# Mutating a nanobody against the endoribonuclease YoeB

The starting design was a 122-residue nanobody, modelled with all three CDR loops against YoeB, an endoribonuclease from Lachnospiraceae.

Target sequence: MRNLMWQSDAWQEYLEFQSNKTMLKRINLLLKDVMRNGYDASYGKVELLKGDFTGYASIRIDQKNRIIFEADESMVVVIQCGNHYKDH

Starting nanobody: QVQLQESGGGLVQAGGSLRLSCAASGTVYGSSVMGWYRQAPGKERELVASIVGDVSPKYADSVKGRFTISRDNAKNTVYLQMNSLKPEDTAVYYCAVANLDFGTDVTSTTYWGQGTQVTVSS

Predicted complex (target, then binder):
């Protein structure tokens, strides 16, 4: 199982879900799957990103919310956990 | 819209150092990629370094160990510390910011600065 690192804004987004237990459970299941399987995670729809984001992937939490991450053999780095359009 | 202002370029002797800065205004997210590209005369623009948020810097092989990218998210400012400069590093250096767009597909939009000249003399 890979270690998990958070970009600081992504960590703040994650904390905002603490009062939504259904969503928090979903996010934690997706993160656990990504920590085990990296880009091969299958619980959500993993989409590999292109261009300036090559090496990053997107996985859906729901219709509006995504986890954006990169992974190698030892580490998952989360750069977004939530709705891109509600960030600052 | 994102507007970018580079600074810190100039003339320097081989082996010297420069620090580039780029301040971004407008819509920049924690998930945005900020970075530096360079273009030497007669060559294509190439990635030098990029960083997402405050983690995971990436470097072109030609600059690894010599250049360091960093980002101050509170100021929306990205820096490039360039050490052990070589004449081959002579180029116009461009700041860039890329934002994700979540439509049918995930795509990105890249915004560019006007560039700052770095000249490394022998």

Residues are numbered sequentially along each chain, not by an antibody scheme. All structures and binding effects described here were computed, and none was measured at the bench.

CDR1 lay against the target's Phe53, Ile79, Gln80 and His84, while CDR2 reached its Gln7, Ser8 and Glu70. CDR3 covered a nonpolar patch formed by the target's Leu49, Phe53 and Ile68, flanked by Glu47, Asp52 and Arg66. Each variant was built on the baseline, the best design up to that point, and compared with it.

## p.Ser56Pro

Ser56 in CDR2 hydrogen-bonded to the target's Glu70. With proline there, the modelled interface improved, and this variant became the baseline. The pose shifted, and Pro56 packed against the target's Met5. A nonpolar ring suits methionine and may also have stiffened the loop, apparently outweighing the lost hydrogen bond.

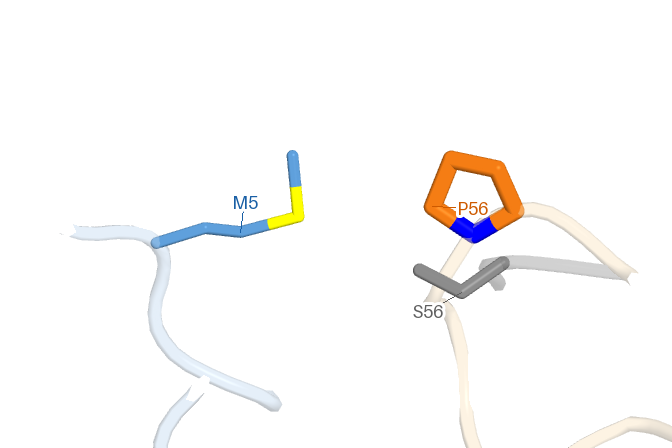
p.Ser56Pro near target Met5, with the old binder laid onto the new pose, the old side chain gray, the new one orange and target residues blue. Here and below, any dashes link polar atoms that lie close in one sampled model; the description keeps to bonds found in a majority of the models.

## p.Gly30Lys + p.Ser31Asn

In CDR1, Gly30 grazed the target's Asp9, and Ser31 rested on its Gln80. The predicted effect was neutral, so the baseline stayed. Lys30 formed a salt bridge with the target's Asp87, but Asn31 kept little contact with Gln80. Gain and loss may have cancelled.

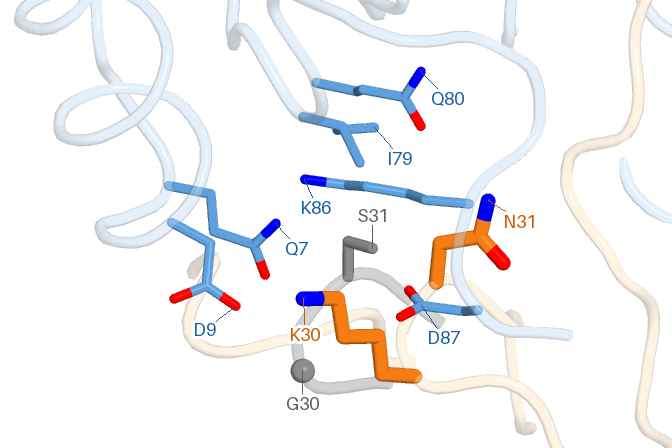
p.Gly30Lys + p.Ser31Asn, with target Asp9, Gln80 and Asp87.

## p.Gly30Ser + p.Val33Lys

Gly30 offered the target's Asp9 almost nothing, while Val33, also in CDR1, packed on its Phe53 and Tyr56. The modelled interface improved, and both mutations were carried forward. In a shifted pose, Ser30 hydrogen-bonded to the target's Gln7 and Asp9. Lys33 bonded to the backbone of target Asp52 and still lay against Phe53, as lysine's long aliphatic stem allows. Either new donor could have been responsible.

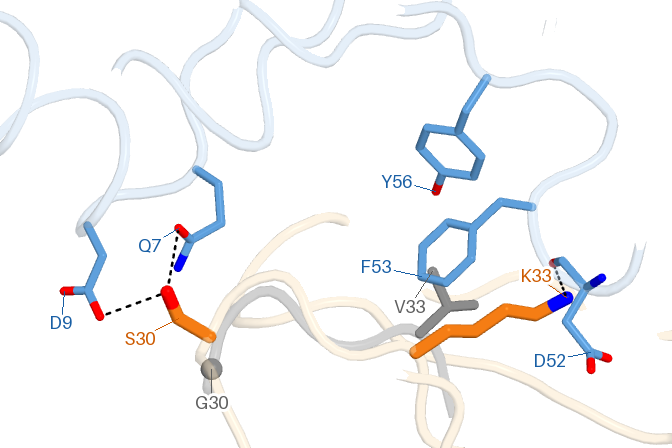
p.Gly30Ser + p.Val33Lys, with target Gln7, Asp9, Asp52 and Phe53.

## p.Ser30Arg + p.Asp54Ser

Ser30 hydrogen-bonded to the target's Gln7 and Asp9, and Asp54 in CDR2 to its Gln7 and Ser8. Replacing both had a strongly negative predicted effect. Arg30 reached the target's Glu13, but Ser54 kept only the bond to the Ser8 backbone, and binder Lys58 lost its salt bridge to Glu70. New charge pairing apparently could not replace the short-range polar network.

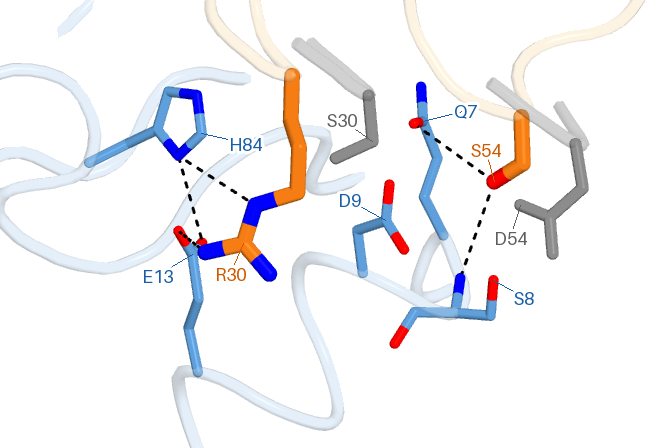
p.Ser30Arg + p.Asp54Ser, with target Gln7, Ser8, Asp9 and Glu13.

## p.Tyr29Trp + p.Ser32Tyr

Tyr29 in CDR1 packed on the target's His84 and Tyr85, while Ser32 only brushed its Phe53 and Tyr85. The modelled interface deteriorated sharply. Trp29 lay on the target's Lys86 instead, and Tyr32 found no stable partner. The added bulk may have displaced CDR1, since binder Ser31 also lost its bond to His84.

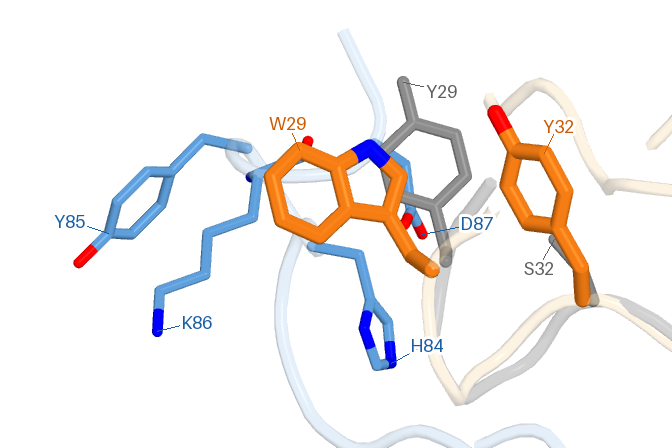
p.Tyr29Trp + p.Ser32Tyr, with target His84, Tyr85 and Lys86.

## p.Leu100Val

Leu100 in CDR3 sat against the target's Phe53, Ile68 and Tyr85. Shortening it to valine was strongly negative in the prediction. Val100 still reached the nonpolar patch, but its backbone bond moved from target Tyr85 to His84, and binder Gly103 lost its bonds to the target's Arg60 and Arg66. The shorter, beta-branched side chain probably reseated the loop.

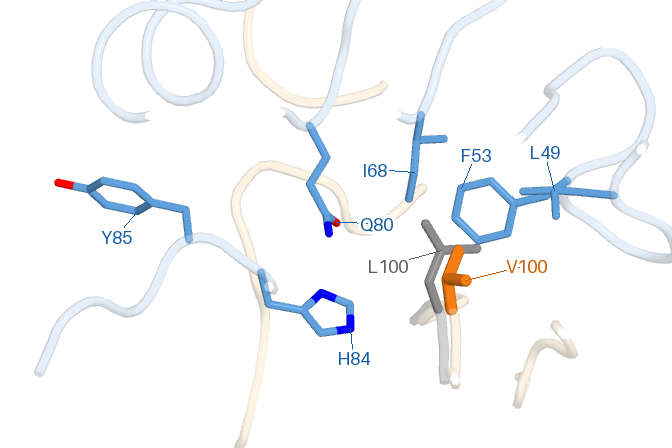
p.Leu100Val, with target Leu49, Phe53, Ile68, His84 and Tyr85.

## p.Lys33Arg + p.Gly53Ala

Lys33 engaged the target's Phe53 and the backbone of its Asp52, while binder Gly53 in CDR2 skimmed target Gln7. The predicted effect was severely negative. The variant could not be placed reliably on the target, so contacts cannot explain the result or show which mutation mattered.

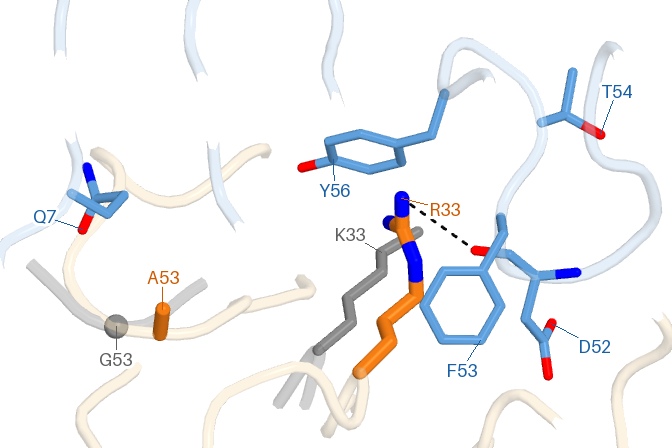
p.Lys33Arg + p.Gly53Ala, with target Gln7, Asp52 and Phe53.

## p.Ser31Ile + p.Phe102Ile

Ser31 hydrogen-bonded to the target's His84 and Tyr85, and Phe102 in CDR3 packed among its Arg66, Ile68, Gln80 and Tyr85. With isoleucine at both positions, the modelled interface deteriorated markedly. Ile31 touched the target's Gln7 and His84 without hydrogen bonding, and Ile102 reached only Arg66 and His84. Losing either the hydroxyl or the broad ring could have been costly.

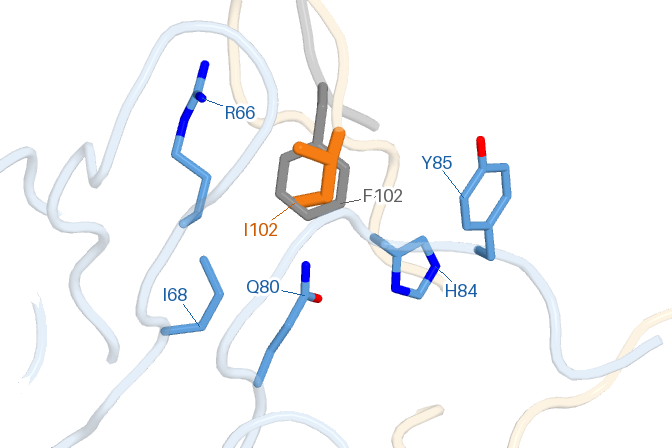
p.Phe102Ile, with target Arg66, Ile68, Gln80, His84 and Tyr85.

## p.Lys58Thr + p.Phe102Met

Lys58 in CDR2 formed a salt bridge with the target's Glu70, and Phe102 occupied the site between its Arg66 and Tyr85. This pair had a large negative predicted effect. Thr58 made no lasting contact, and Met102 touched only the target's Ile68 and His84. A flexible chain may fill that site less well than a ring, though the lost charge pair confounded the comparison.

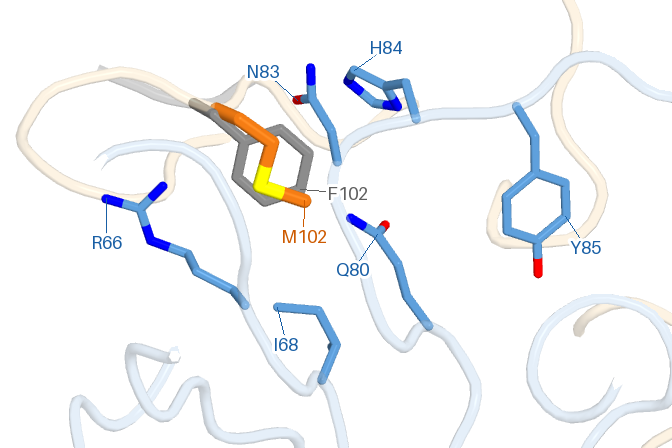
p.Phe102Met, with target Arg66, Ile68, His84 and Tyr85.

## p.Gly103Trp

Gly103 in CDR3 used its backbone to hydrogen-bond to the target's Arg60 and Arg66. Tryptophan made the modelled interface deteriorate greatly. Those bonds disappeared, Trp103 gained no steady contact, and binder Val106 lost its backbone bond to the target's Glu47. The loop probably relied on glycine's small size or conformational freedom.

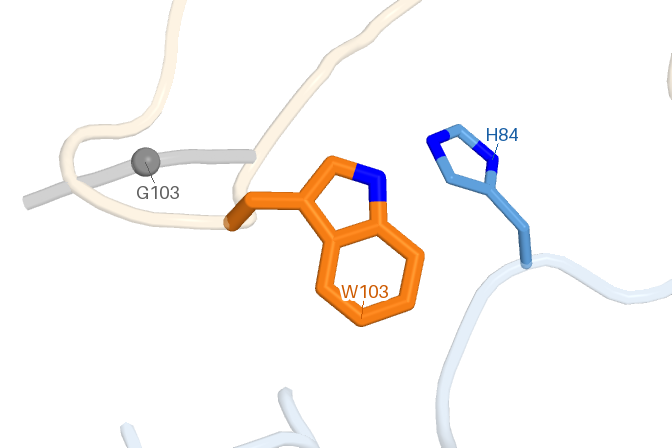
p.Gly103Trp, with target His84.

## p.Ser32Lys + p.Thr104Ser

Ser32 lay at the fringe of the target's Phe53 and Tyr85, and the backbone of Thr104 in CDR3 bonded to its Arg60. The prediction was strongly negative. Ser104 kept that bond, but Lys32 found no regular partner, and binder Ser31 lost its bond to the target's His84. As with tyrosine, a larger residue at 32 may have disturbed CDR1, although neither was tested alone.

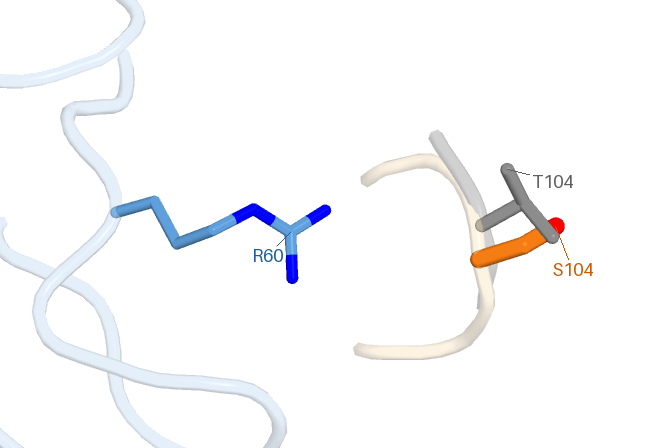
p.Thr104Ser, with target Arg60.

## p.Tyr29Val + p.Gly53Glu

Tyr29 rested on the target's His84 and Tyr85, and binder Gly53 made glancing contact with its Gln7. The modelled interface deteriorated. Val29 no longer held the target, while Glu53 gained a backbone bond to Gln7 but brought its negative charge near target Asp9. Lost packing and repulsion were both plausible causes.

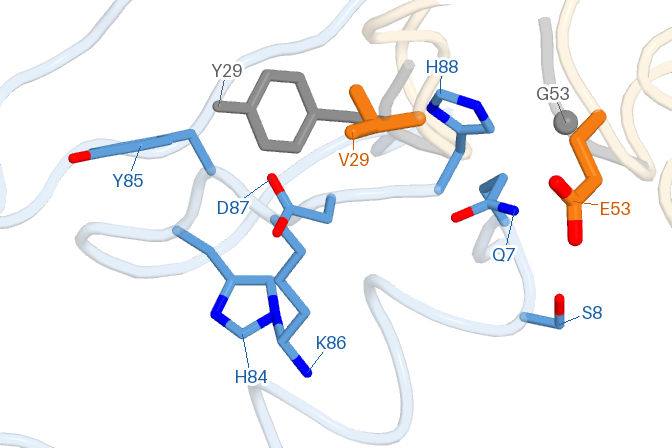
p.Tyr29Val + p.Gly53Glu, with target Gln7, His84 and Tyr85.

## p.Ser31Pro + p.Lys58Arg

Ser31 bonded to the target's His84 and Tyr85, and Lys58 paired with its Glu70. The predicted effect was heavily negative, and no trustworthy binding arrangement emerged. Proline removes the hydroxyl and constrains the backbone, but without dependable contacts that explanation remained a guess.

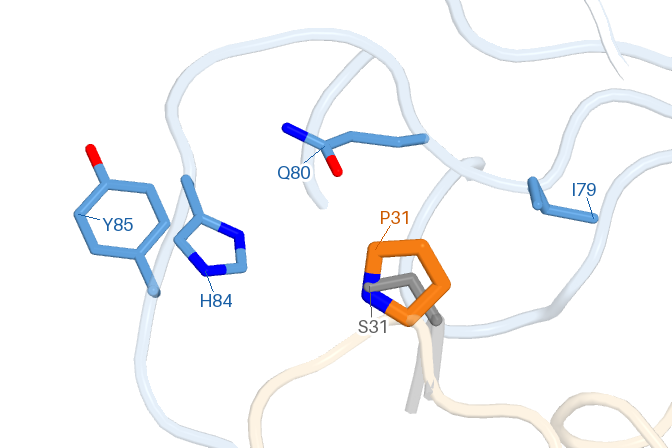
p.Ser31Pro, with target Ile79, Gln80, His84 and Tyr85.

## p.Ser31Thr + p.Thr110Arg

Ser31 again started from its bonds to the target's His84 and Tyr85, while Thr110 in CDR3 hydrogen-bonded to its Asp52. The predicted effect was positive, and this variant became the baseline. Thr31 kept the His84 bond and added packing on the target's Ile79, a natural use of threonine's extra methyl. Arg110 formed a salt bridge with Asp52. Together they seemed to outweigh losses elsewhere, including binder Leu100's contact with target Ile68.

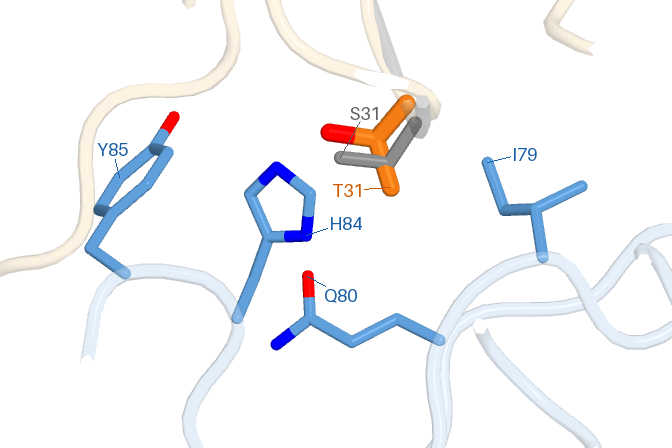
p.Ser31Thr, with target Ile79, Gln80, His84 and Tyr85.

## p.Tyr29Gln

In this baseline, Tyr29 packed on the target's His84. The modelled interface deteriorated with glutamine. Gln29 touched the target's His88 instead, and binder Gly103 lost its bond to Arg60. Tryptophan and valine had also given up His84, suggesting that tyrosine's ring fitted there particularly well.

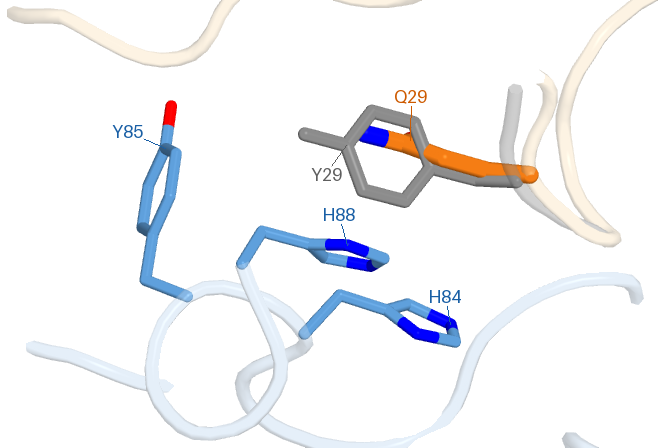
p.Tyr29Gln, with target His84, Tyr85 and His88.

## p.Ser30Asn + p.Val106Ile

Ser30 bonded to the target's Asp9. Val106 in CDR3 packed on its Glu47, Leu49 and Arg66, with a backbone bond to Glu47. The predicted effect was negative. Asn30 retained Asp9, but Ile106 lost Glu47, and binder Gly103 let go of both target arginines. The larger side chain at 106 may have nudged CDR3, though Asn30 could also have contributed.

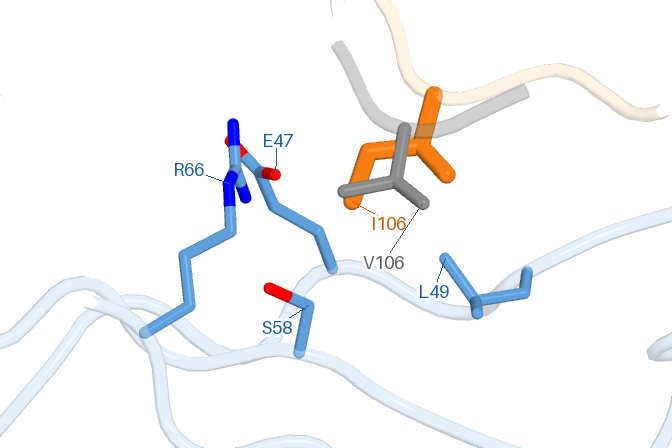
p.Val106Ile, with target Glu47, Leu49 and Arg66.

## p.Thr104Gln

Thr104 met the target's Arg60 through its backbone. With glutamine, the modelled interface was essentially unchanged, and the baseline was retained. Gln104 made the same bond, which probably explains why the side chain mattered little.

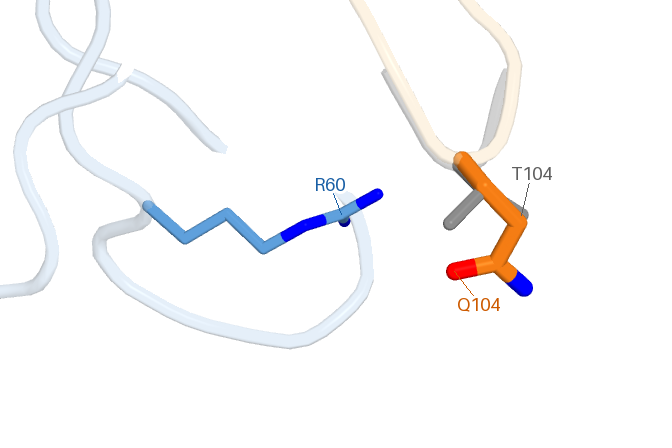
p.Thr104Gln, with target Arg60.

## p.Ser30Asn + p.Ser108Ile

Ser30 held the target's Asp9, and Ser108 in CDR3 lay against its Phe53. The modelled interface deteriorated substantially. Both contacts survived, and Asn30 added a backbone bond to target Gln7, but binder Gly103 again lost the target's Arg60 and Arg66. Because both Asn30 variants shared that loss, it could not be pinned on Ile108.

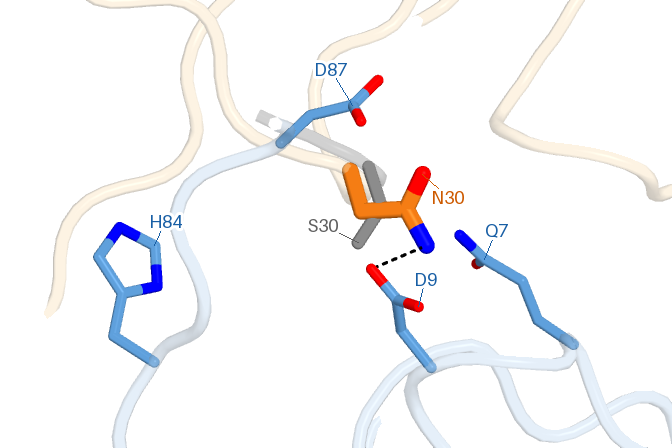
p.Ser30Asn, with target Gln7 and Asp9.

## p.Ser30Lys + p.Lys58Trp

Ser30 hydrogen-bonded to the target's Asp9, and Lys58 paired with its Glu70. The predicted effect was decidedly negative, by a wide margin. Lys30 made a salt bridge with Asp9, but Trp58 had no persistent contact, and CDR2 lost packing on the target's Met5, Val77 and Ile79. Lysine at 30 had been tolerated in an earlier background, so losing the Lys58 anchor seemed the likelier cause.

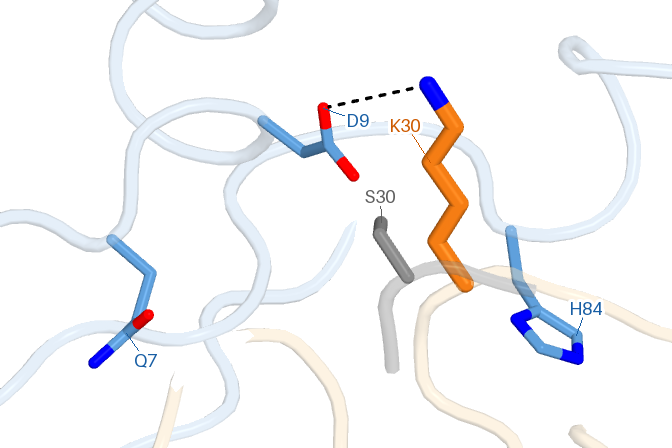
p.Ser30Lys, with target Gln7, Asp9 and His84.

## The resulting design and what YoeB asks of a binder

The best design carried p.Gly30Ser + p.Ser31Thr + p.Val33Lys + p.Ser56Pro + p.Thr110Arg. Its modelled interface was greatly improved over the start and was predicted with confidence.

Final nanobody: QVQLQESGGGLVQAGGSLRLSCAASGTVYSTSKMGWYRQAPGKERELVASIVGDVPPKYADSVKGRFTISRDNAKNTVYLQMNSLKPEDTAVYYCAVANLDFGTDVTSTRYWGQGTQVTVSS

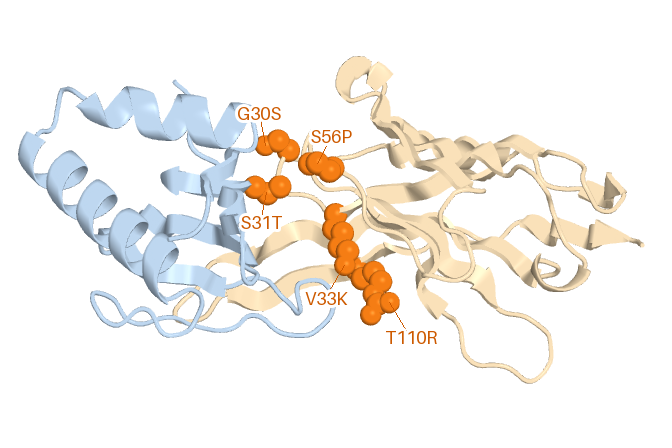
The whole final complex, with the target pale blue, the binder pale orange and the side chains that differ from the start as orange spheres.

In CDR1, the predictions favor tyrosine at 29 against the target's His84, small hydroxyl residues at 30 and 31 for its Asp9 and His84, and lysine at 33 beside its Asp52 and Phe53. In CDR2, they favor Asp54 bonding to target Ser8, Pro56 on target Met5 and Lys58 paired with target Glu70.

In CDR3, they favor Leu100 on the target's Phe53, an aromatic ring at 102, Val106 against its Leu49 and Arg110 opposite its Asp52. Glycine at 103 lets the backbone meet the target's Arg60 and Arg66, while position 104 tolerates glutamine.

The predictions argue against bulk at binder positions 32, 53 and 103, shortening Leu100, and giving up established hydrogen bonds merely to gain a salt bridge. The evidence is firmest at 29, 56, 100, 103 and 104, which were mutated alone. The other preferences rest on paired mutations.